The target is a putative pterin-4-alpha-carbinolamine dehydratase from Betaproteobacteria.

Target sequence: MSAHLSISKEHCQNDALKLDTTAAEALLAQLPGWKRVDATLHKAWDFKNFYQTMAFVNAVAFIADTEDHHPDMSVSYNHCALVWTTHSAGGLTRNDFICAARVDALFD

Starting nanobody, numbered sequentially along its chain: QVQLQESGGGLVQAGGSLRLSCTTSGFTLGFATISWFRQAPGEEREFVGEIFIIDSITRYADSVKGRFTISRDNAKNTFYLQMNSLKTEDTAVYYCARAVNILGLTPVENADPWGQGTQVTVSS

All structures and binding effects here are computed predictions, not experimental measurements.

## Candidate 1: T28Y and F52S

With T28Y and F52S, the nanobody ranks far worse than the starting design, our first reference. In the reference, Thr28 in the CDR1 loop hydrogen-bonds to the backbone of target Asp108, while Phe52 in CDR2 rests against target Lys48 and Gln52. Tyrosine probably cannot reproduce threonine's short-reach bond, and serine gives up an aromatic surface. The variant cannot be placed reliably, so either could be responsible.

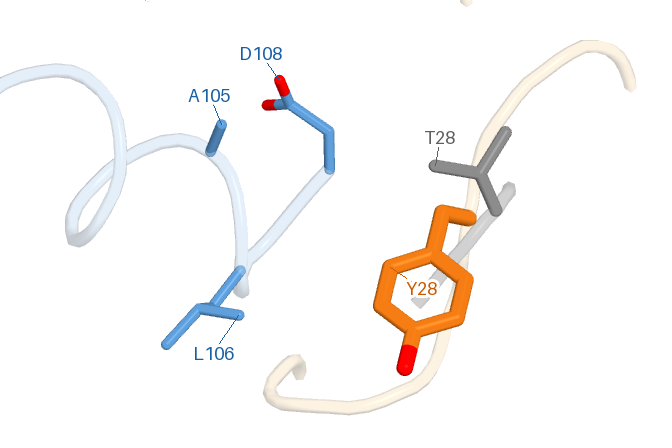
T28Y overlaid on the reference pose near target Leu106 and Asp108, with the old side chain gray, the new one orange and target residues blue. Throughout, dashed lines are the polar contacts of just the one model drawn; some don't hold up in repeat predictions, and the text doesn't count them.

## Candidate 2: F31M and V100Y

Together, F31M and V100Y are predicted to diminish binding sharply. The binder's Phe31 sits against a hydrophobic patch formed by the target's helical residues Ala55, Phe56, Ala59, Leu106 and Phe107. Val100 in CDR3 also touches target Phe107. Flexible methionine may cover this patch less well than a rigid ring, though its effect cannot be separated from the tyrosine's.

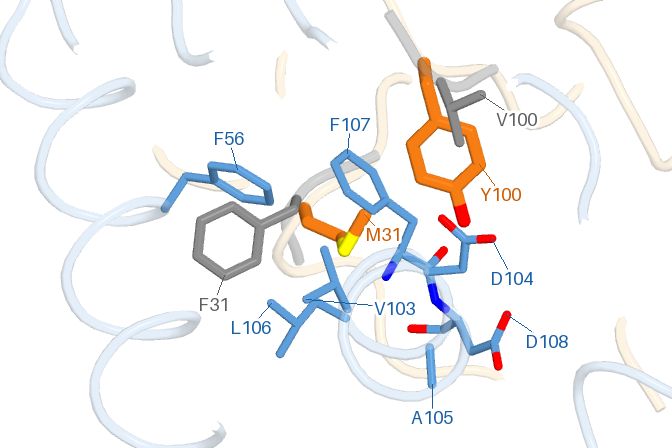
F31M and V100Y on the reference pose, near target Phe56, Leu106 and Phe107.

## Candidate 3: L29I and A32W

The pair L29I and A32W comes out far behind in the prediction. In CDR1, Leu29 leans on target Leu106, and Ala32 just grazes target Phe107. Isoleucine branches closer to the backbone, and tryptophan may need more room than alanine's site offers.

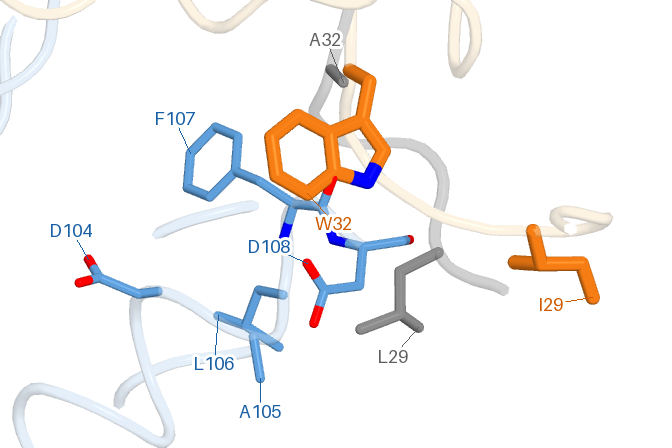
L29I and A32W on the reference pose, beside target Leu106 and Phe107.

## Candidate 4: A32Y and V100I

A nanobody carrying A32Y and V100I is predicted to bind much more weakly. Both changes enlarge side chains next to target Phe107. Crowding is plausible, particularly with another ring replacing the binder's Ala32, but there is no dependable structure to confirm it.

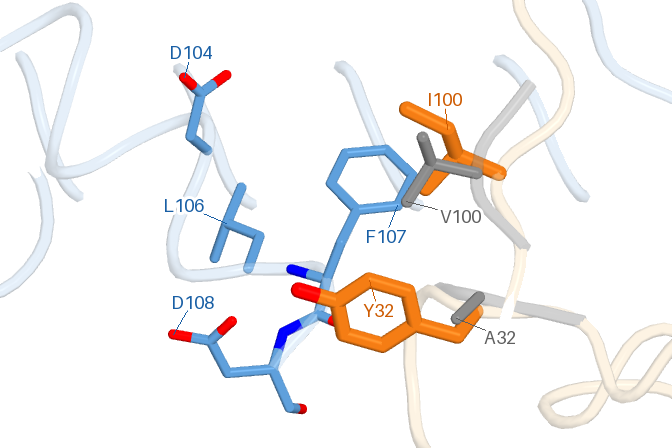
A32Y and V100I overlaid on the reference pose around target Phe107.

## Candidate 5: N101W and L103D

For N101W with L103D, the predicted effect is negative. These CDR3 positions pair backbone to backbone with a target strand, Asn101 with its Asp46 and Leu103 with its Ala44. The leucine also lies against target Trp45. Aspartate brings a negative charge near target Asp46, which may disturb the pairing.

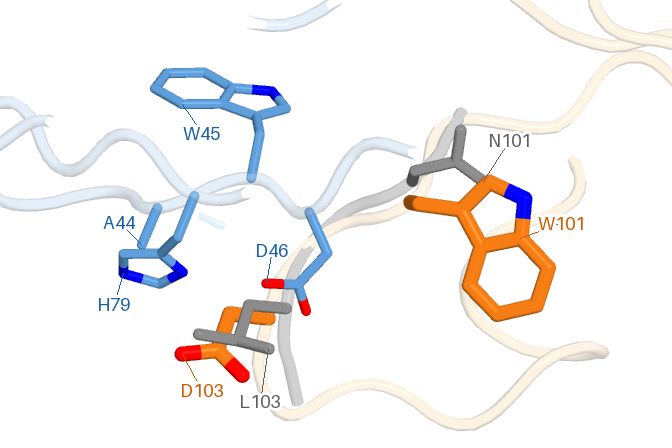
N101W and L103D beside target Ala44, Trp45, Asp46 and His79.

## Candidate 6: L29I and F31A

Combining L29I with F31A ranks far worse. Isoleucine keeps binder position 29 hydrophobic, but alanine removes the entire ring from position 31. A methyl group probably leaves much of the patch around target Phe56 and Phe107 uncovered.

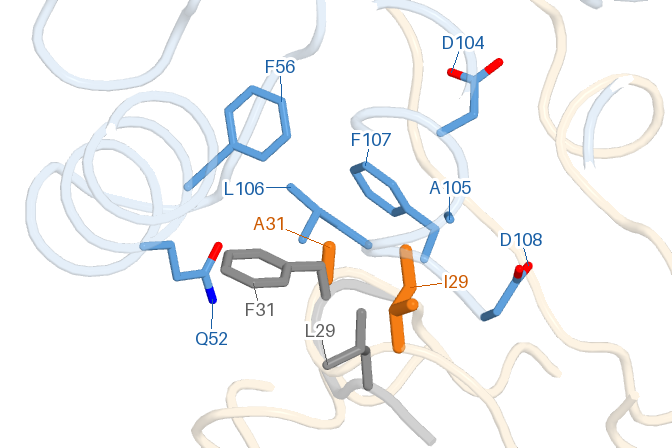
L29I and F31A on the reference pose, near target Phe56, Leu106 and Phe107.

## Candidate 7: V100G and L103I

The changes V100G and L103I are predicted to diminish binding. Glycine removes the side chain that meets target Phe107 and may loosen CDR3. Isoleucine alters the shape presented to target Ala44 and Trp45, though the resulting arrangement is uncertain.

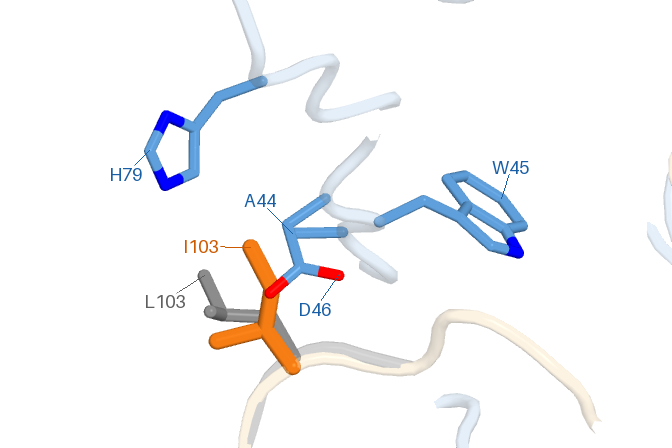
L103I next to target Ala44, Trp45, Asp46 and His79.

## Candidate 8: V100L and N101D

With V100L and N101D, the candidate comes out behind in the prediction. Leucine lengthens the side chain beside target Phe107. Aspartate could keep asparagine's backbone bond to target Asp46, but the neighbouring acids may repel each other.

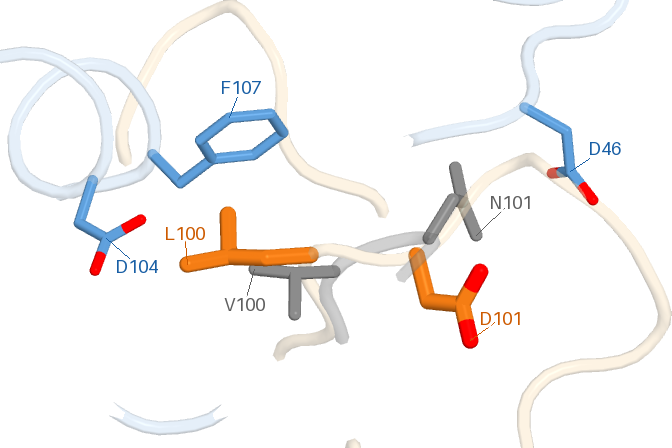
V100L and N101D on the reference pose, near target Asp46 and Phe107.

## Candidate 9: L29Y and F31Y

The predicted effect of L29Y and F31Y is strongly negative. Both original residues lie against target Leu106, and both replacements bring a hydroxyl to this nonpolar area. Burying a hydroxyl without a hydrogen-bond partner is costly, which may explain the result.

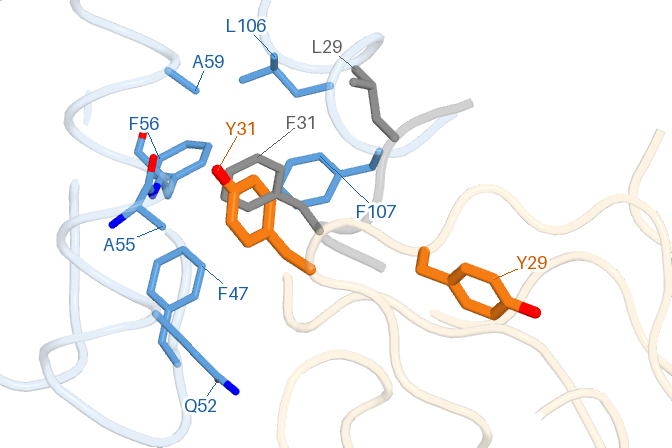
L29Y and F31Y with target Phe47, Phe56, Leu106 and Phe107.

## Candidate 10: L29F and G30S

Pairing L29F with G30S is predicted to boost binding greatly, and this becomes the reference. Binder Gly30 only brushed target Leu106, whereas Ser30 hydrogen-bonds to the backbone of target Phe107 and Asp108. Phe29 gives up leucine's close packing and its backbone bond to target Asp108, while the binder's Phe31 now also reaches target Phe47. Serine's small hydroxyl may help seat CDR1 better, although neither change is tested alone.

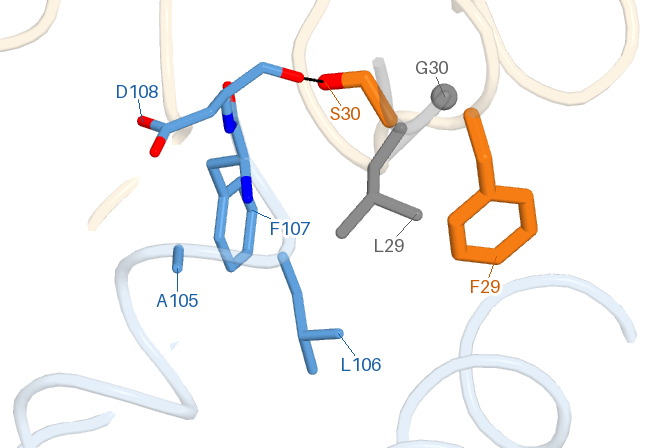
L29F and G30S beside target Leu106, Phe107 and Asp108.

## Candidate 11: F29Y and N101Y

Against the new reference, F29Y with N101Y ranks far worse. Binder Phe29 only skims target Leu106 and Asp108, so its contacts explain little. At binder position 101, a bulky ring might disturb the backbone pairing with target Asp46.

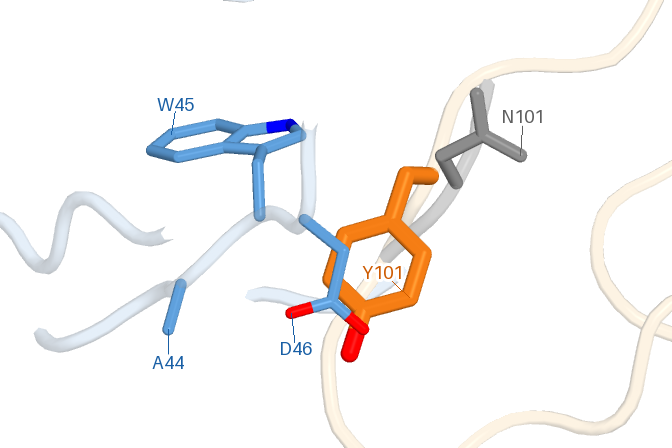
N101Y on the reference pose, along target Ala44, Trp45 and Asp46.

## Candidate 12: F31Y and D55G

The variant with F31Y and D55G is predicted to bind far more weakly. Tyrosine again adds a polar group to the ring that covers the hydrophobic patch. In CDR2, glycine removes the Asp55 side chain, which hydrogen-bonds to target Gln52. Either change could be costly.

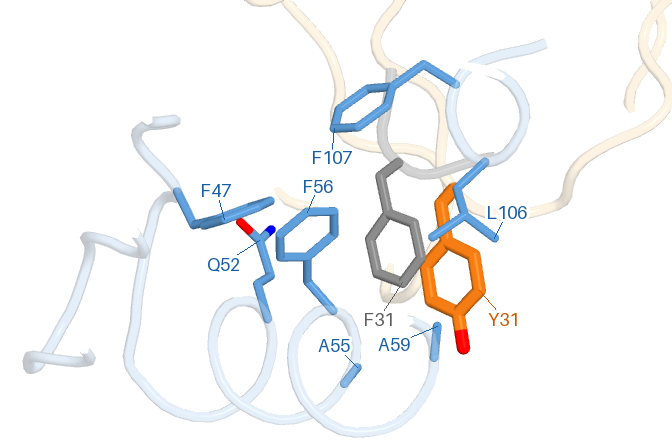
F31Y on the reference pose, among target Phe47, Phe56, Leu106 and Phe107.

## Candidate 13: F27R and I102E

Introducing F27R and I102E leaves predicted binding about the same, and the reference stays. Binder Arg27 keeps phenylalanine's contact with target Asp108 and adds hydrogen bonds to the target backbone there and at Ala105. Glu102 lies against target Lys43 as isoleucine did, with no modelled salt bridge. The binder's Phe31 loses touch with target Phe47, so gains and losses may cancel.

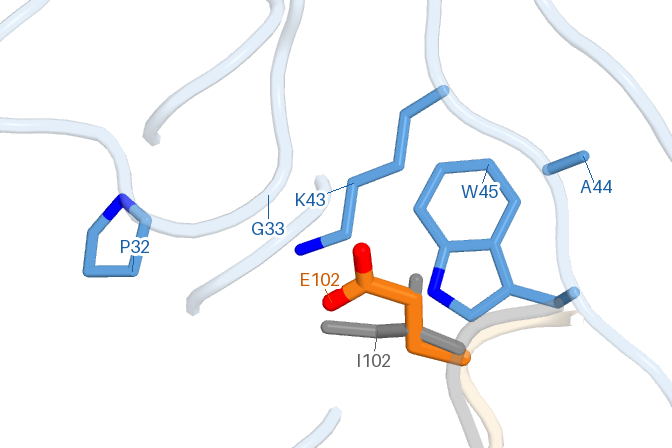
I102E near target Pro32, Gly33, Lys43 and Trp45.

## Candidate 14: D55L and L103Y

D55L plus L103Y comes out far behind in the prediction. Leucine's side chain cannot replace aspartate's hydrogen bond to target Gln52. Tyrosine may also be too large for the spot where binder Leu103 meets target Ala44, Trp45 and His79.

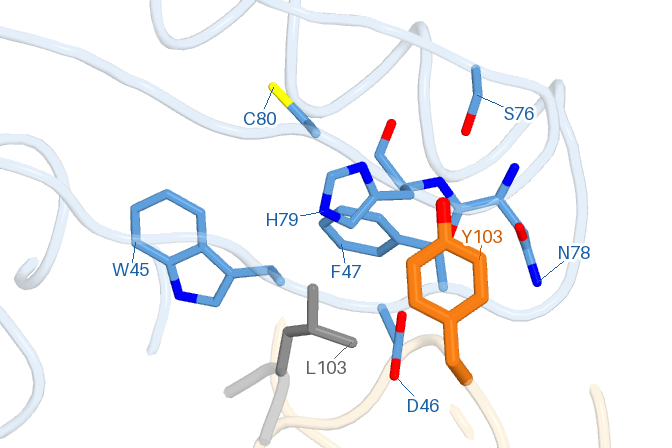
L103Y on the reference pose, near target Trp45, Asp46 and His79.

## Candidate 15: I57A and V100R

With I57A and V100R, the nanobody is predicted to bind more tightly, and both changes carry forward. Binder Ala57 has less contact with target Lys48 than isoleucine had, but the backbone of neighbouring Thr58 gains a hydrogen bond to that lysine, perhaps because it has more room. Arg100 keeps valine's contact with target Phe107, as arginine's long side chain can lie against a ring. Their separate contributions are unknown.

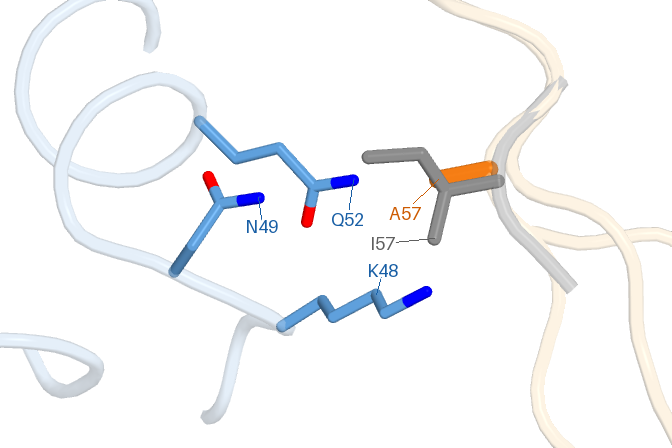
I57A beside target Lys48, Asn49 and Gln52.

## Candidate 16: F31Y and F52D

F31Y and F52D together have a strongly negative predicted effect. Besides adding a hydroxyl at binder position 31, this candidate removes the Phe52 ring that rests on target Phe47, Lys48 and Gln52. Aspartate might attract the lysine, but it is unlikely to replace that broad surface.

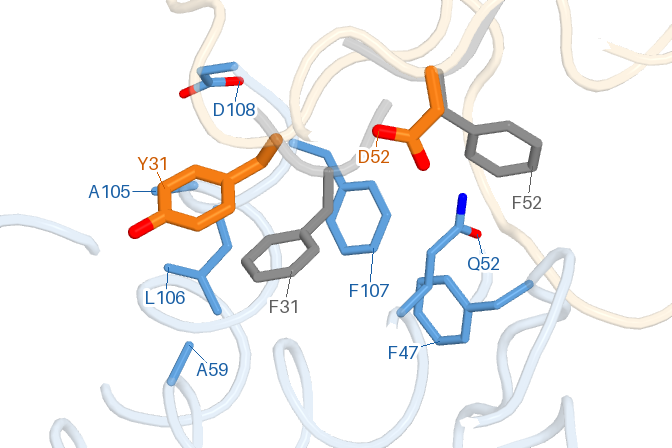
F31Y and F52D on the reference pose, near target Phe47, Gln52 and Phe107.

## Candidate 17: N101R and L103S

The combination of N101R and L103S ranks better and becomes the reference. Both positions keep their backbone pairing with the target strand. Binder Arg101 adds a hydrogen bond to the backbone of target Asp46 and reaches target Phe107. Ser103 still touches target Ala44 and Trp45 and also hydrogen-bonds to Asp46. Together, these gains appear to outweigh the lost salt bridge between binder Arg59 and that aspartate.

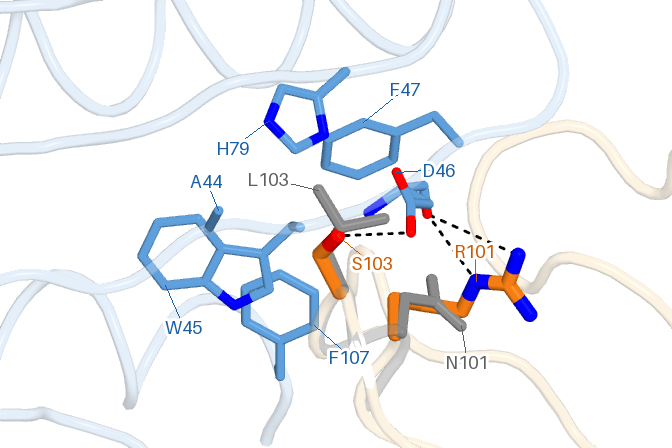
N101R and L103S with target Ala44, Trp45, Asp46 and Phe107.

## Candidate 18: F31S and T58Y

Making F31S and T58Y is predicted to diminish binding steeply. Small, polar serine seems a poor substitute for a ring on the hydrophobic patch. Binder Thr58 bonds to target Lys48 through its backbone, which tyrosine could also do, so that change is harder to interpret.

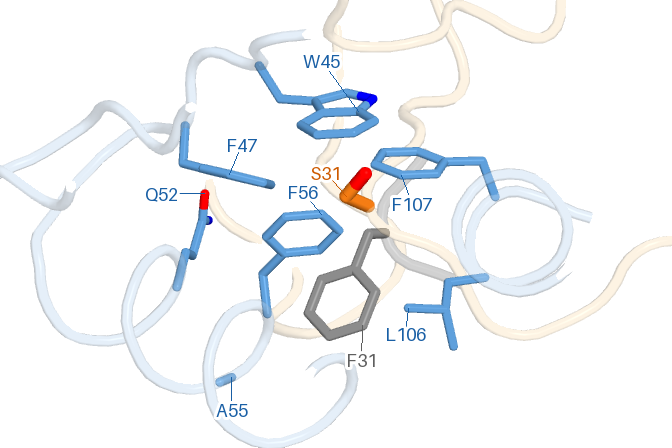
F31S on the reference pose, among target Phe47, Phe56, Leu106 and Phe107.

## Candidate 19: I102Y and S103T

I102Y with S103T ranks far worse. Binder Tyr102 keeps isoleucine's contact with target Lys43, adds a hydrogen bond to it, and reaches target Gly33 and Trp45. Thr103 retains serine's bonds to target Ala44 and Asp46. These contacts do not explain the drop: a busier interface need not rank better.

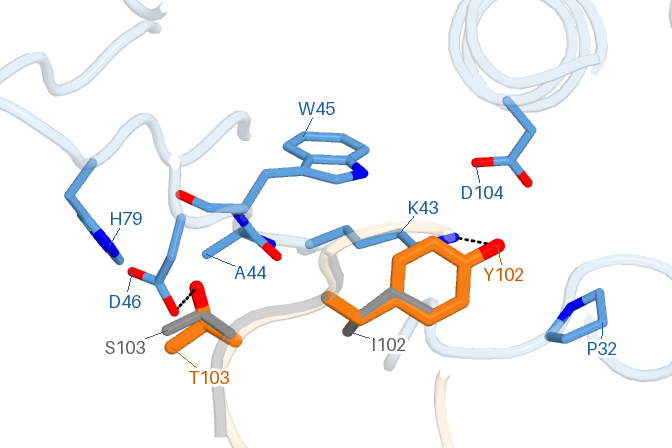
I102Y and S103T along target Lys43, Ala44, Trp45 and Asp46.

## What the predictions favor

The best design overall is candidate 17, which carries L29F, G30S, I57A, V100R, N101R and L103S. It is predicted to bind far more tightly than the start, with a confidently modelled interface.

Final sequence: QVQLQESGGGLVQAGGSLRLSCTTSGFTFSFATISWFRQAPGEEREFVGEIFIIDSATRYADSVKGRFTISRDNAKNTFYLQMNSLKTEDTAVYYCARARRISGLTPVENADPWGQGTQVTVSS

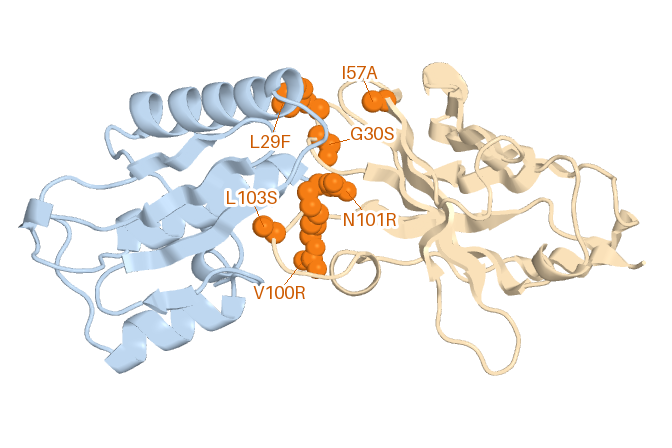
The final complex, with the target pale blue, the binder pale orange and side chains that differ from the start as orange spheres.

In CDR1, the predictions favor Phe31 on the target's hydrophobic patch. It is flanked by Ser30, whose hydroxyl can bond to the end of the target's backbone, and by a small Ala32. In CDR2, they favor aromatic Phe52 against target Lys48 and Gln52, Asp55 as a hydrogen-bond partner for that glutamine, and a compact residue at 57.

In CDR3, the favored arrangement keeps the salt bridge from Arg98 to target Asp108, and pairs the backbone at 101 and 103 with target Asp46 and Ala44. Arginine at binder positions 100 and 101 suits this region, as does a small hydrogen-bonding serine at 103.

The binder changes to avoid are any tested replacement of Phe31, even tyrosine, as well as large rings at 32 and the loss of Phe52 or Asp55. Acids or aromatics at 101 and 103 also appear only in candidates that rank worse. Because every change comes paired with another, these preferences are inferred from combinations.